# Nanobody substitutions against a Sphingomonas peptidase inhibitor

The target is a peptidase inhibitor I78 family protein from Sphingomonas, possibly a single domain of it: MAAAVLLSGCATGTSGSSSAEGAMCNANAAEKFVGRPLEGNQEAAQRAAAARVVRTYITGSALTMDFRQDRLNIETTPEGIITQVSCG

The starting nanobody, numbered sequentially along the chain: EVQLVESGGGLVQAGGSLRLSCAASGFALRSNLVTWYRQAPGKEREWVAAINPGGLINYADSVKGRFTISRDNSKNTVYLQMNSLKPEDTAVYYCNVFRRLSKDLAYDYWGQGTQVTVSS

Here is the predicted structure of the unmutated complex.
Amino acid sequence: MAAAVLLSGCATGTSGSSSAEGAMCNANAAEKFVGRPLEGNQEAAQRAAAARVVRTYITGSALTMDFRQDRLNIETTPEGIITQVSCG
Amino acid sequence: EVQLVESGGGLVQAGGSLRLSCAASGFALRSNLVTWYRQAPGKEREWVAAINPGGLINYADSVKGRFTISRDNSKNTVYLQMNSLKPEDTAVYYCNVFRRLSKDLAYDYWGQGTQVTVSS
Repeated sequence: MAAAVLLSGCATGTSGSSSAEGAMCNANAAEKFVGRPLEGNQEAAQRAAAARVVRTYITGSALTMDFRQDRLNIETTPEGIITQVSCG
Repeated sequence: EVQLVESGGGLVQAGGSLRLSCAASGFALRSNLVTWYRQAPGKEREWVAAINPGGLINYADSVKGRFTISRDNSKNTVYLQMNSLKPEDTAVYYCNVFRRLSKDLAYDYWGQGTQVTVSS
């Protein structure tokens, strides 16, 4: 019983198809969004960078000093225009 | 003294063309994000086009194919060439420059605006 249930854990192996999204953030792929409004473009920039998470901030805001290889950081002006993208 | 001066607005018939200029003094434009906005009476200010420090250009969908942004670093000027103008393009057009001096310090400069009126 328990061993057969562990073999049905092959369902966990099927989730391997999602590994490409979480493998590594690529900020260069999102550079084309610099100059666009954040509104309406955040999700597309995240997809382009293959980032699992996004952090947005206005220029000069304090950021945590941690590094996350799966996070896209998006800097904006106070008006919400994307000025910089980076991973970490 | 830092200054941005827009020019080139005016009255034009539908289907016509205008070229707007945004000339900067007191600093070089070539390393800065330059954005054109417009605002029609009773409407929210609308992002129109931008050229980033690396030269990448973005347009709003409503103007793509009709407007062209360009930068002439020798004249320290950014242009917005507007072709196939429509009455809905009528607005005051503003030039904005985001000037980054360091990781934590940037200034946001605005021009005075130039009126564009497109008659049918």

All structures and effects on binding described here come from computation, not experiment.

## CDR2 and the target's K32 to R36 stretch

In the binder's CDR2, N52 rests against the target's V34 and L56 against its K32. What does N52S/L56V do?

The pair is predicted to stabilize the complex, and this design becomes the current lead. S52 and V56 keep the same partners. Smaller side chains may fit more comfortably here, though neither can be credited alone.

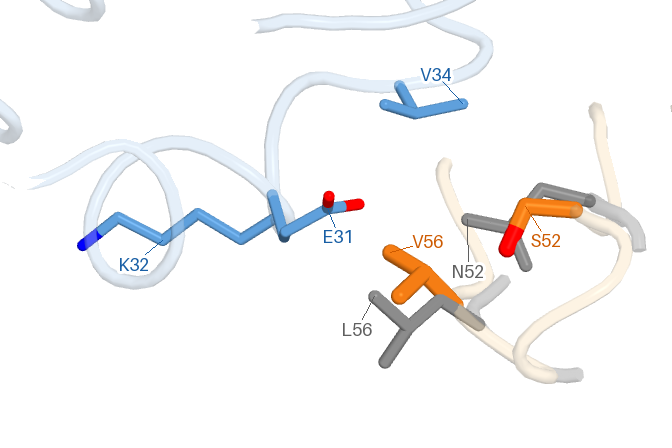
N52S/L56V beside the target's E31, K32 and V34, with old side chains in gray, new ones in orange and target residues in blue. Throughout, dashed lines are the polar contacts of just the one model drawn; the description keeps to bonds found in a majority of the models.

The binder's N58 hydrogen-bonds to the target's backbone at K32 and V34, and both bonds to and packs against R36. In CDR3, F98 lies on the target's T59, T77 and T83. How does N58S/F98G fare?

It is predicted to destabilize the complex greatly, and no reliable pose emerges. Serine may be too short for the hydrogen bonds, while glycine removes the aromatic ring. Either could be responsible.

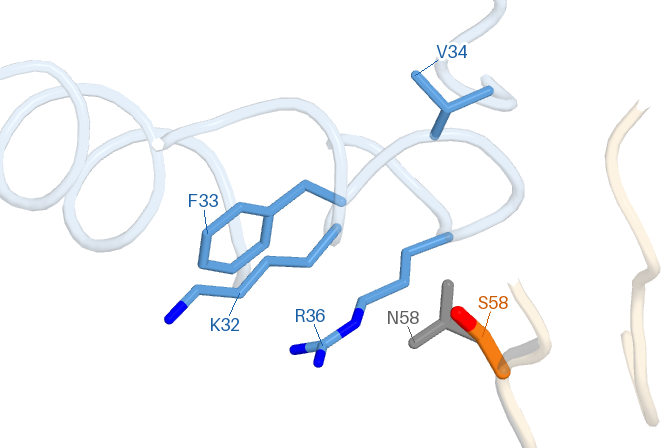
N58S, laid onto the earlier design's pose, near the target's K32, F33, V34 and R36.

What happens with N58D alone, which puts a negative charge on the side chain contacting the target's R36?

A large destabilization is predicted, with no dependable binding position. Aspartate matches asparagine's shape but lacks its amide NH2, so it probably cannot donate hydrogen bonds to the target's backbone carbonyls.

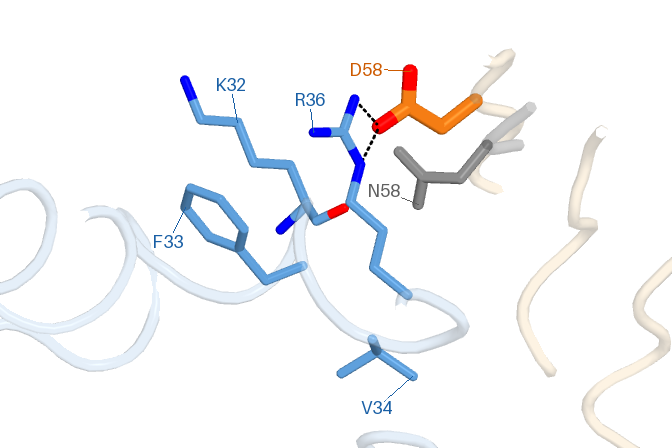
N58D with the target's K32, F33, V34 and R36.

N58G/K103Q removes that same side chain and changes a CDR3 lysine that only grazes the target's T59 and E75. What follows?

This design is predicted to destabilize the complex. G58 loses the hydrogen bonds and merely brushes the target's R36, while Q103 stays as peripheral as the lysine. Position 58 is the likelier cause.

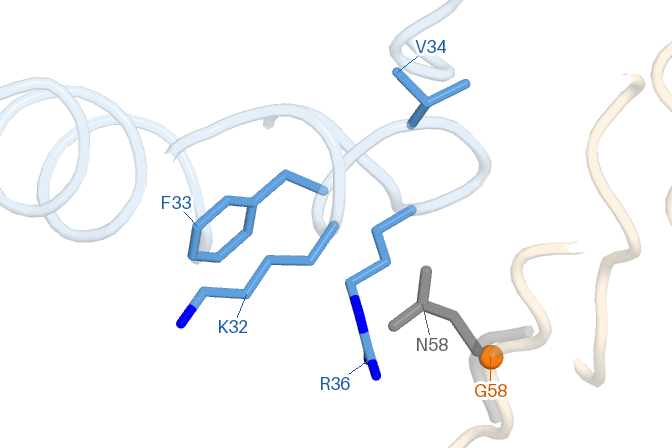
N58G with the target's K32, F33, V34 and R36.

N58I/D108H replaces the hydrogen-bonding asparagine along with a CDR3 aspartate lying near the target's E79, a like charge. What is the net effect?

The pair is predicted to destabilize the complex severely, and the binder cannot be placed with confidence. Isoleucine's side chain forms no hydrogen bonds, a loss that could mask any effect of histidine.

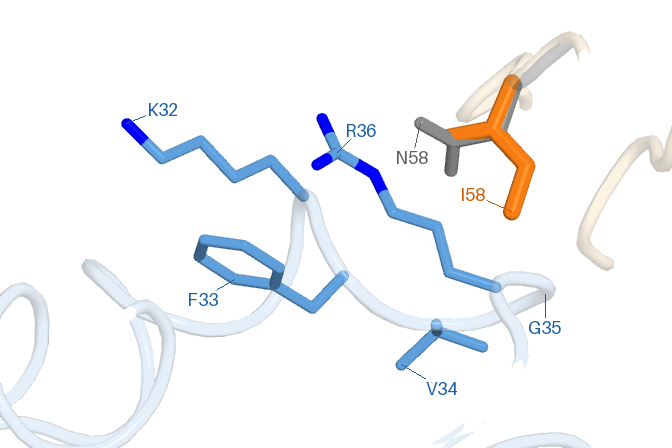
N58I, laid onto the earlier design's pose, near the target's K32, F33, V34, G35 and R36.

## CDR1 and the contact with the target's E79

In CDR1, the binder's L33 sits against the target's G35 and T83. How does the bulkier L33F compare with the current lead?

It is predicted to destabilize the complex. Yet F33 adds the target's V34 to those partners, and the binder's R100 and K103 gain hydrogen bonds to the target's Q84 and G60, respectively. These contacts do not explain the result.

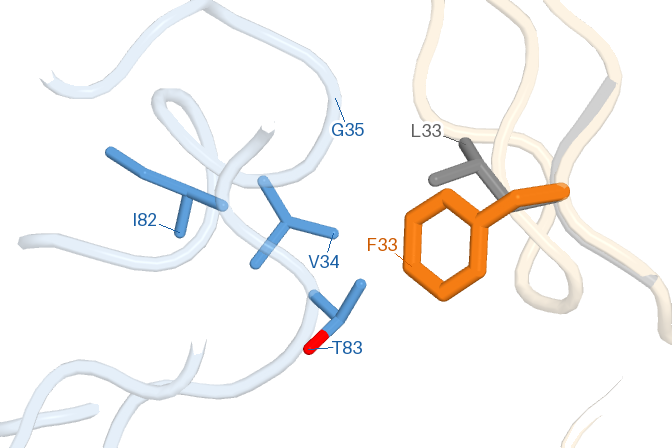
L33F near the target's V34, G35, I82 and T83, with the old binder laid onto the new pose.

What does D108S do to the spot where the binder's aspartate faces the target's E79?

The substitution is predicted to stabilize the complex and is carried into the current lead. S108 hydrogen-bonds to the target's E79, although the binder's L33 eases away from G35. Replacing charge repulsion with a small hydrogen-bond donor is the likely benefit.

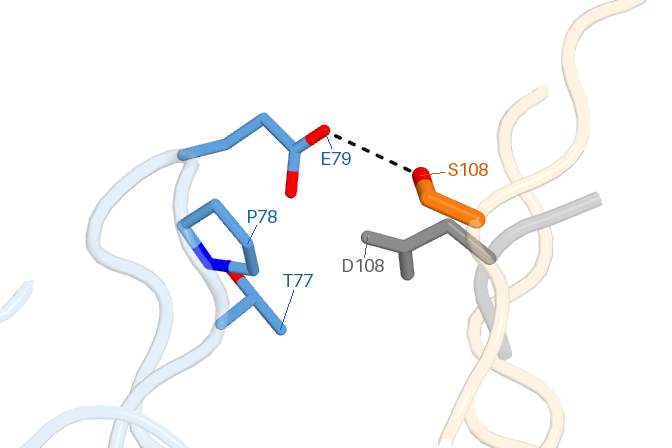
D108S with the target's T77, P78 and E79.

S108Y moves that hydroxyl, now bonded to the target's E79, onto a large ring. How does the complex respond?

Destabilization is predicted. Y108 gives up the hydrogen bond and lies against the target's T77 and P78, while the binder's L33 settles back onto G35. The added packing apparently cannot replace a compact polar fit.

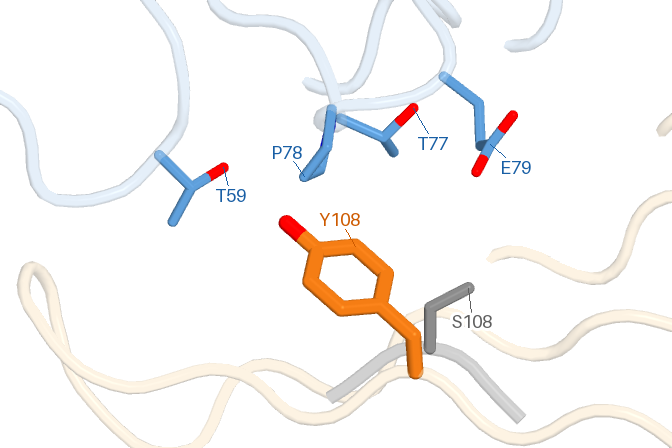
S108Y with the target's T59, T77, P78 and E79.

The binder's L33 now only skims the target's G35, I81, I82 and T83, and S108 bonds to its E79. What comes of L33M/S108K?

Together they are predicted to destabilize the complex strongly. M33 packs against the target's G35 and T83, and K108 forms a salt bridge with E79, but the binder's framework W110 loses its contact with E79. Lysine may displace the tryptophan, though methionine could also be at fault.

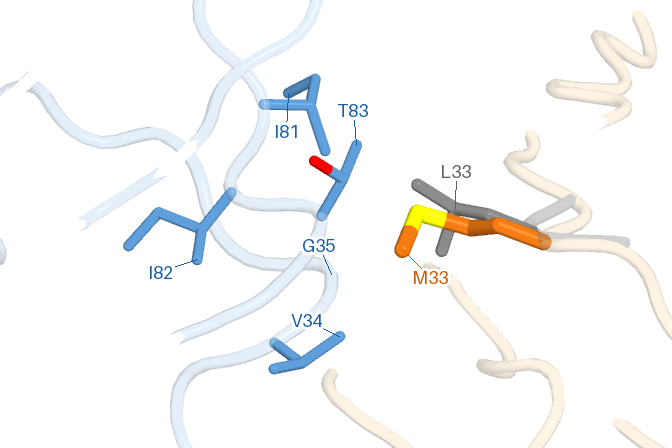
L33M with the target's V34, G35, I81, I82 and T83.

What about L33V alone, which shortens that lightly touching leucine?

The prediction is a much less stable complex. V33 makes similarly faint contacts, with the target's V34, G35, I81 and T83, so the interface offers little explanation. Since phenylalanine also does worse, leucine's particular shape may support the binder's own loops.

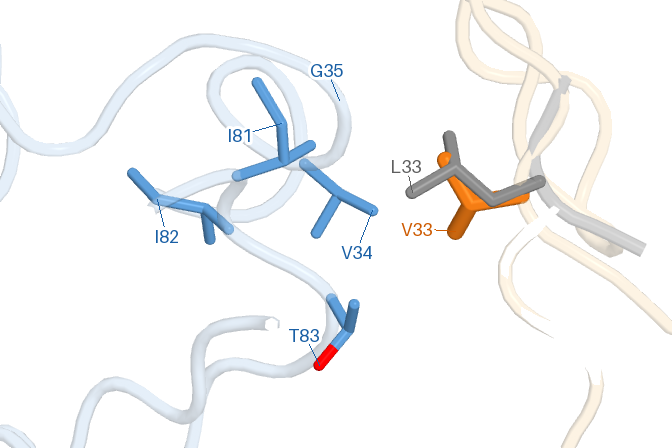
L33V with the target's V34, G35, I81, I82 and T83.

## CDR3 and its partners in CDR1 and CDR2

The binder's R100 forms a salt bridge with the target's E75, while N58 bonds to its K32, V34 and R36. What does N58G/R100S do?

It is predicted to destabilize the complex heavily, leaving no trustworthy pose. The penalty exceeds that of N58G/K103Q, which hints that the salt bridge matters, but the two designs start from different leads and neither isolates R100.

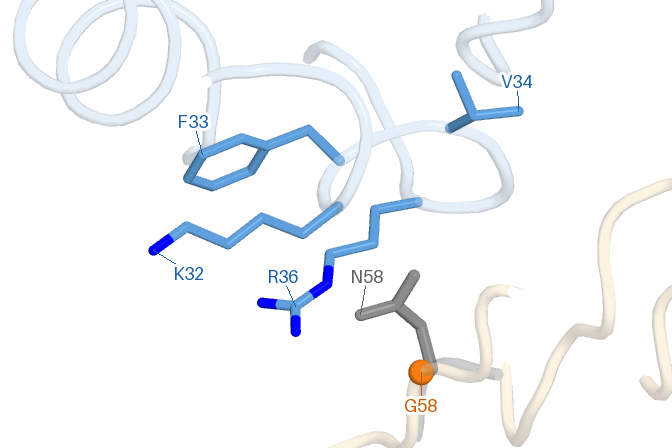
N58G with the target's K32, F33, V34 and R36.

G54 in CDR2 has no steady contact with the target, whereas F98 covers the target's T59, T77 and T83. Where does G54S/F98Y leave the design?

The pair is predicted to stabilize the complex, and both substitutions join the current lead. Y98 keeps the ring's packing, adds the target's P78 and hydrogen-bonds to its T59. S54 just brushes the target's E31. Tyrosine plausibly suits this hydroxyl-rich surface, though its effect is not isolated.

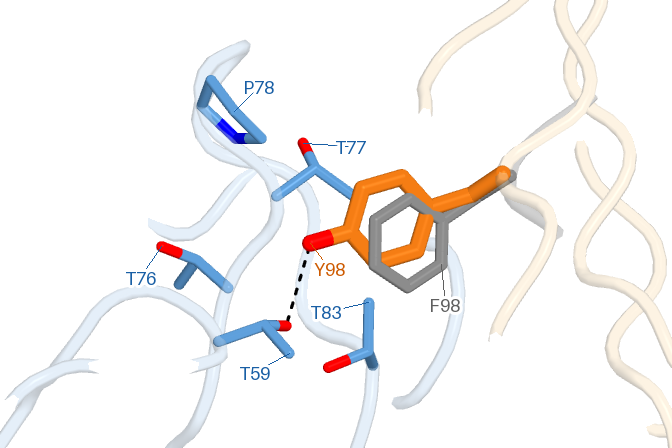
F98Y with the target's T59, T76, T77, P78 and T83.

The binder's own V34 makes no lasting target contact, and its D104 only grazes the target's T59 and G60. What is the effect of V34T/D104N?

Predicted stability stays about the same, so the current lead stands. T34 remains out of steady contact, and N104 rests on the target's G60. Both positions seem peripheral.

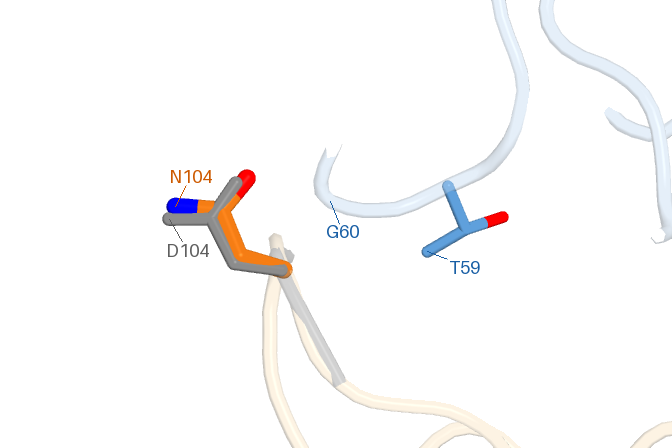
D104N with the target's T59 and G60.

And what of D104N by itself, at the same fringe near the target's T59 and G60?

It too is predicted to leave stability essentially unchanged and is not kept. N104 touches both residues only lightly, suggesting that the aspartate's charge contributes little.

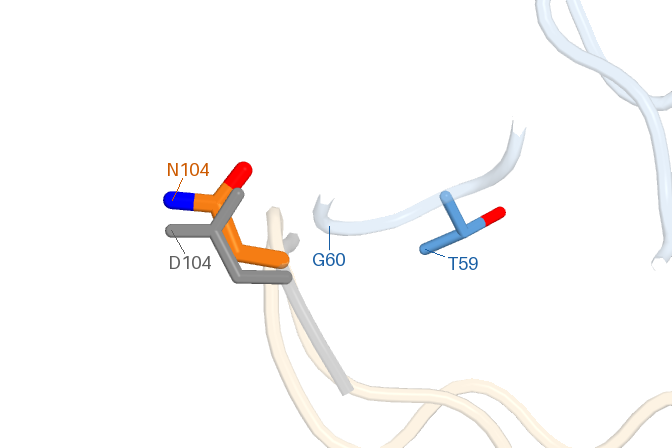
D104N on its own, with the target's T59 and G60.

N58T offers a hydroxyl in place of the amide that bonds to the target's K32, V34 and R36. How does it do?

This substitution is predicted to destabilize the complex sharply. T58 still packs against the target's R36 but loses all the hydrogen bonds, and the binder's K64 ends up near the like-charged R36. Threonine probably lacks the amide's reach and its paired donor and acceptor.

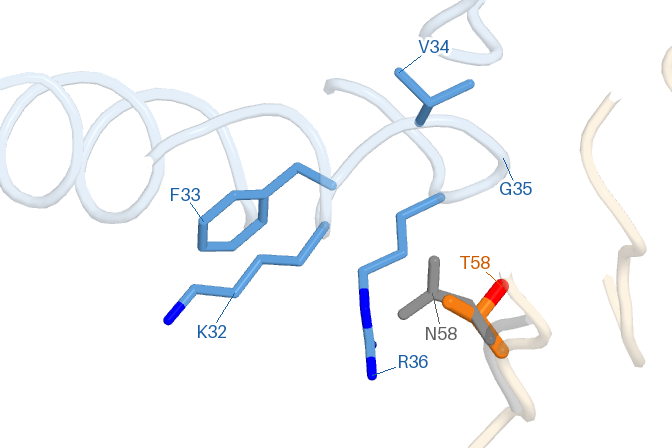
N58T with the target's K32, F33, V34, G35 and R36.

What happens when D104F puts an aromatic ring where aspartate skims the target's T59 and G60?

No appreciable change in stability is predicted, and the current lead is retained. F104 hardly meets the target's G60. The binder's R100 and A106 gain packing on the target's E75 and T59, respectively, and K103 makes a backbone hydrogen bond with G60, but S108 loses its bond to E79. These shifts may cancel out.

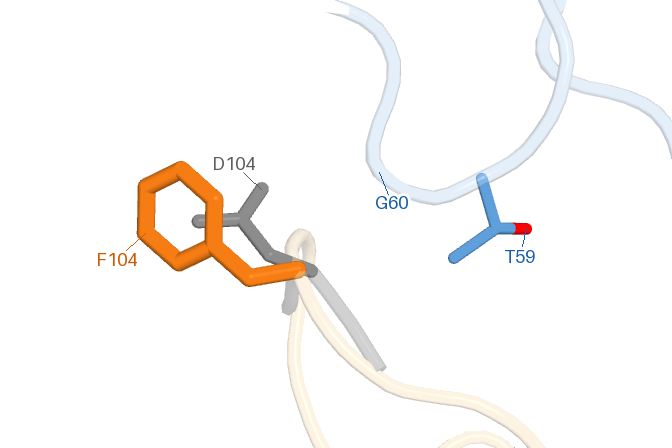
D104F with the target's T59 and G60.

## What the target wants from a binder

The best design carries N52S/G54S/L56V/F98Y/D108S. It is predicted to form a far more stable complex than the starting nanobody, with moderate confidence in the modelled interface.

Its sequence is: EVQLVESGGGLVQAGGSLRLSCAASGFALRSNLVTWYRQAPGKEREWVAAISPSGVINYADSVKGRFTISRDNSKNTVYLQMNSLKPEDTAVYYCNVYRRLSKDLAYSYWGQGTQVTVSS

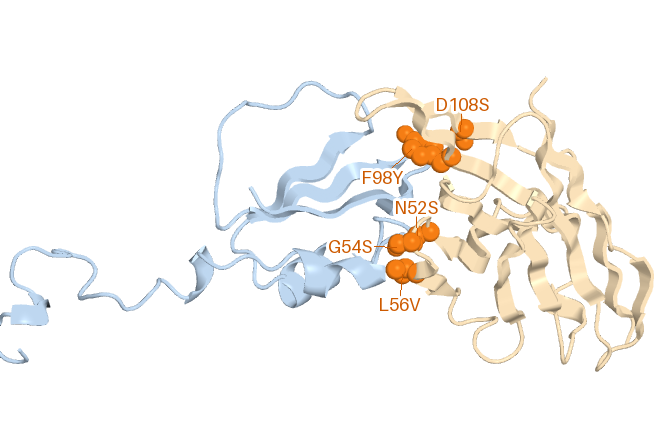
The whole final complex, with the target in pale blue, the binder in pale orange and side chains that differ from the start as orange spheres.

The predictions most clearly favor asparagine at binder position 58, bonding to the target's K32 and V34 backbone and to R36. Every design that replaces it does worse. Nearby, they favor the compact pair S52 and V56, and leucine at 33 despite its light contacts.

In CDR3, they favor an aromatic ring at 98 over the target's T59, T77 and T83, with tyrosine preferred when accompanied by S54. Position 108 suits a small, neutral hydrogen-bond donor facing the target's E79. R100 appears worth keeping opposite the target's E75, while position 104 tolerates aspartate, asparagine or phenylalanine.

The binder's Y37, W47, A50 and W110 are never varied, but they supply modelled packing on the target's G35 to P37 stretch, I81 and E79, and W47 also bonds to the G35 backbone.

The predictions argue against losing the amide at 58, resizing the leucine at 33, or placing an acidic or bulky side chain at 108. Extra contacts alone do not ensure a more stable predicted complex.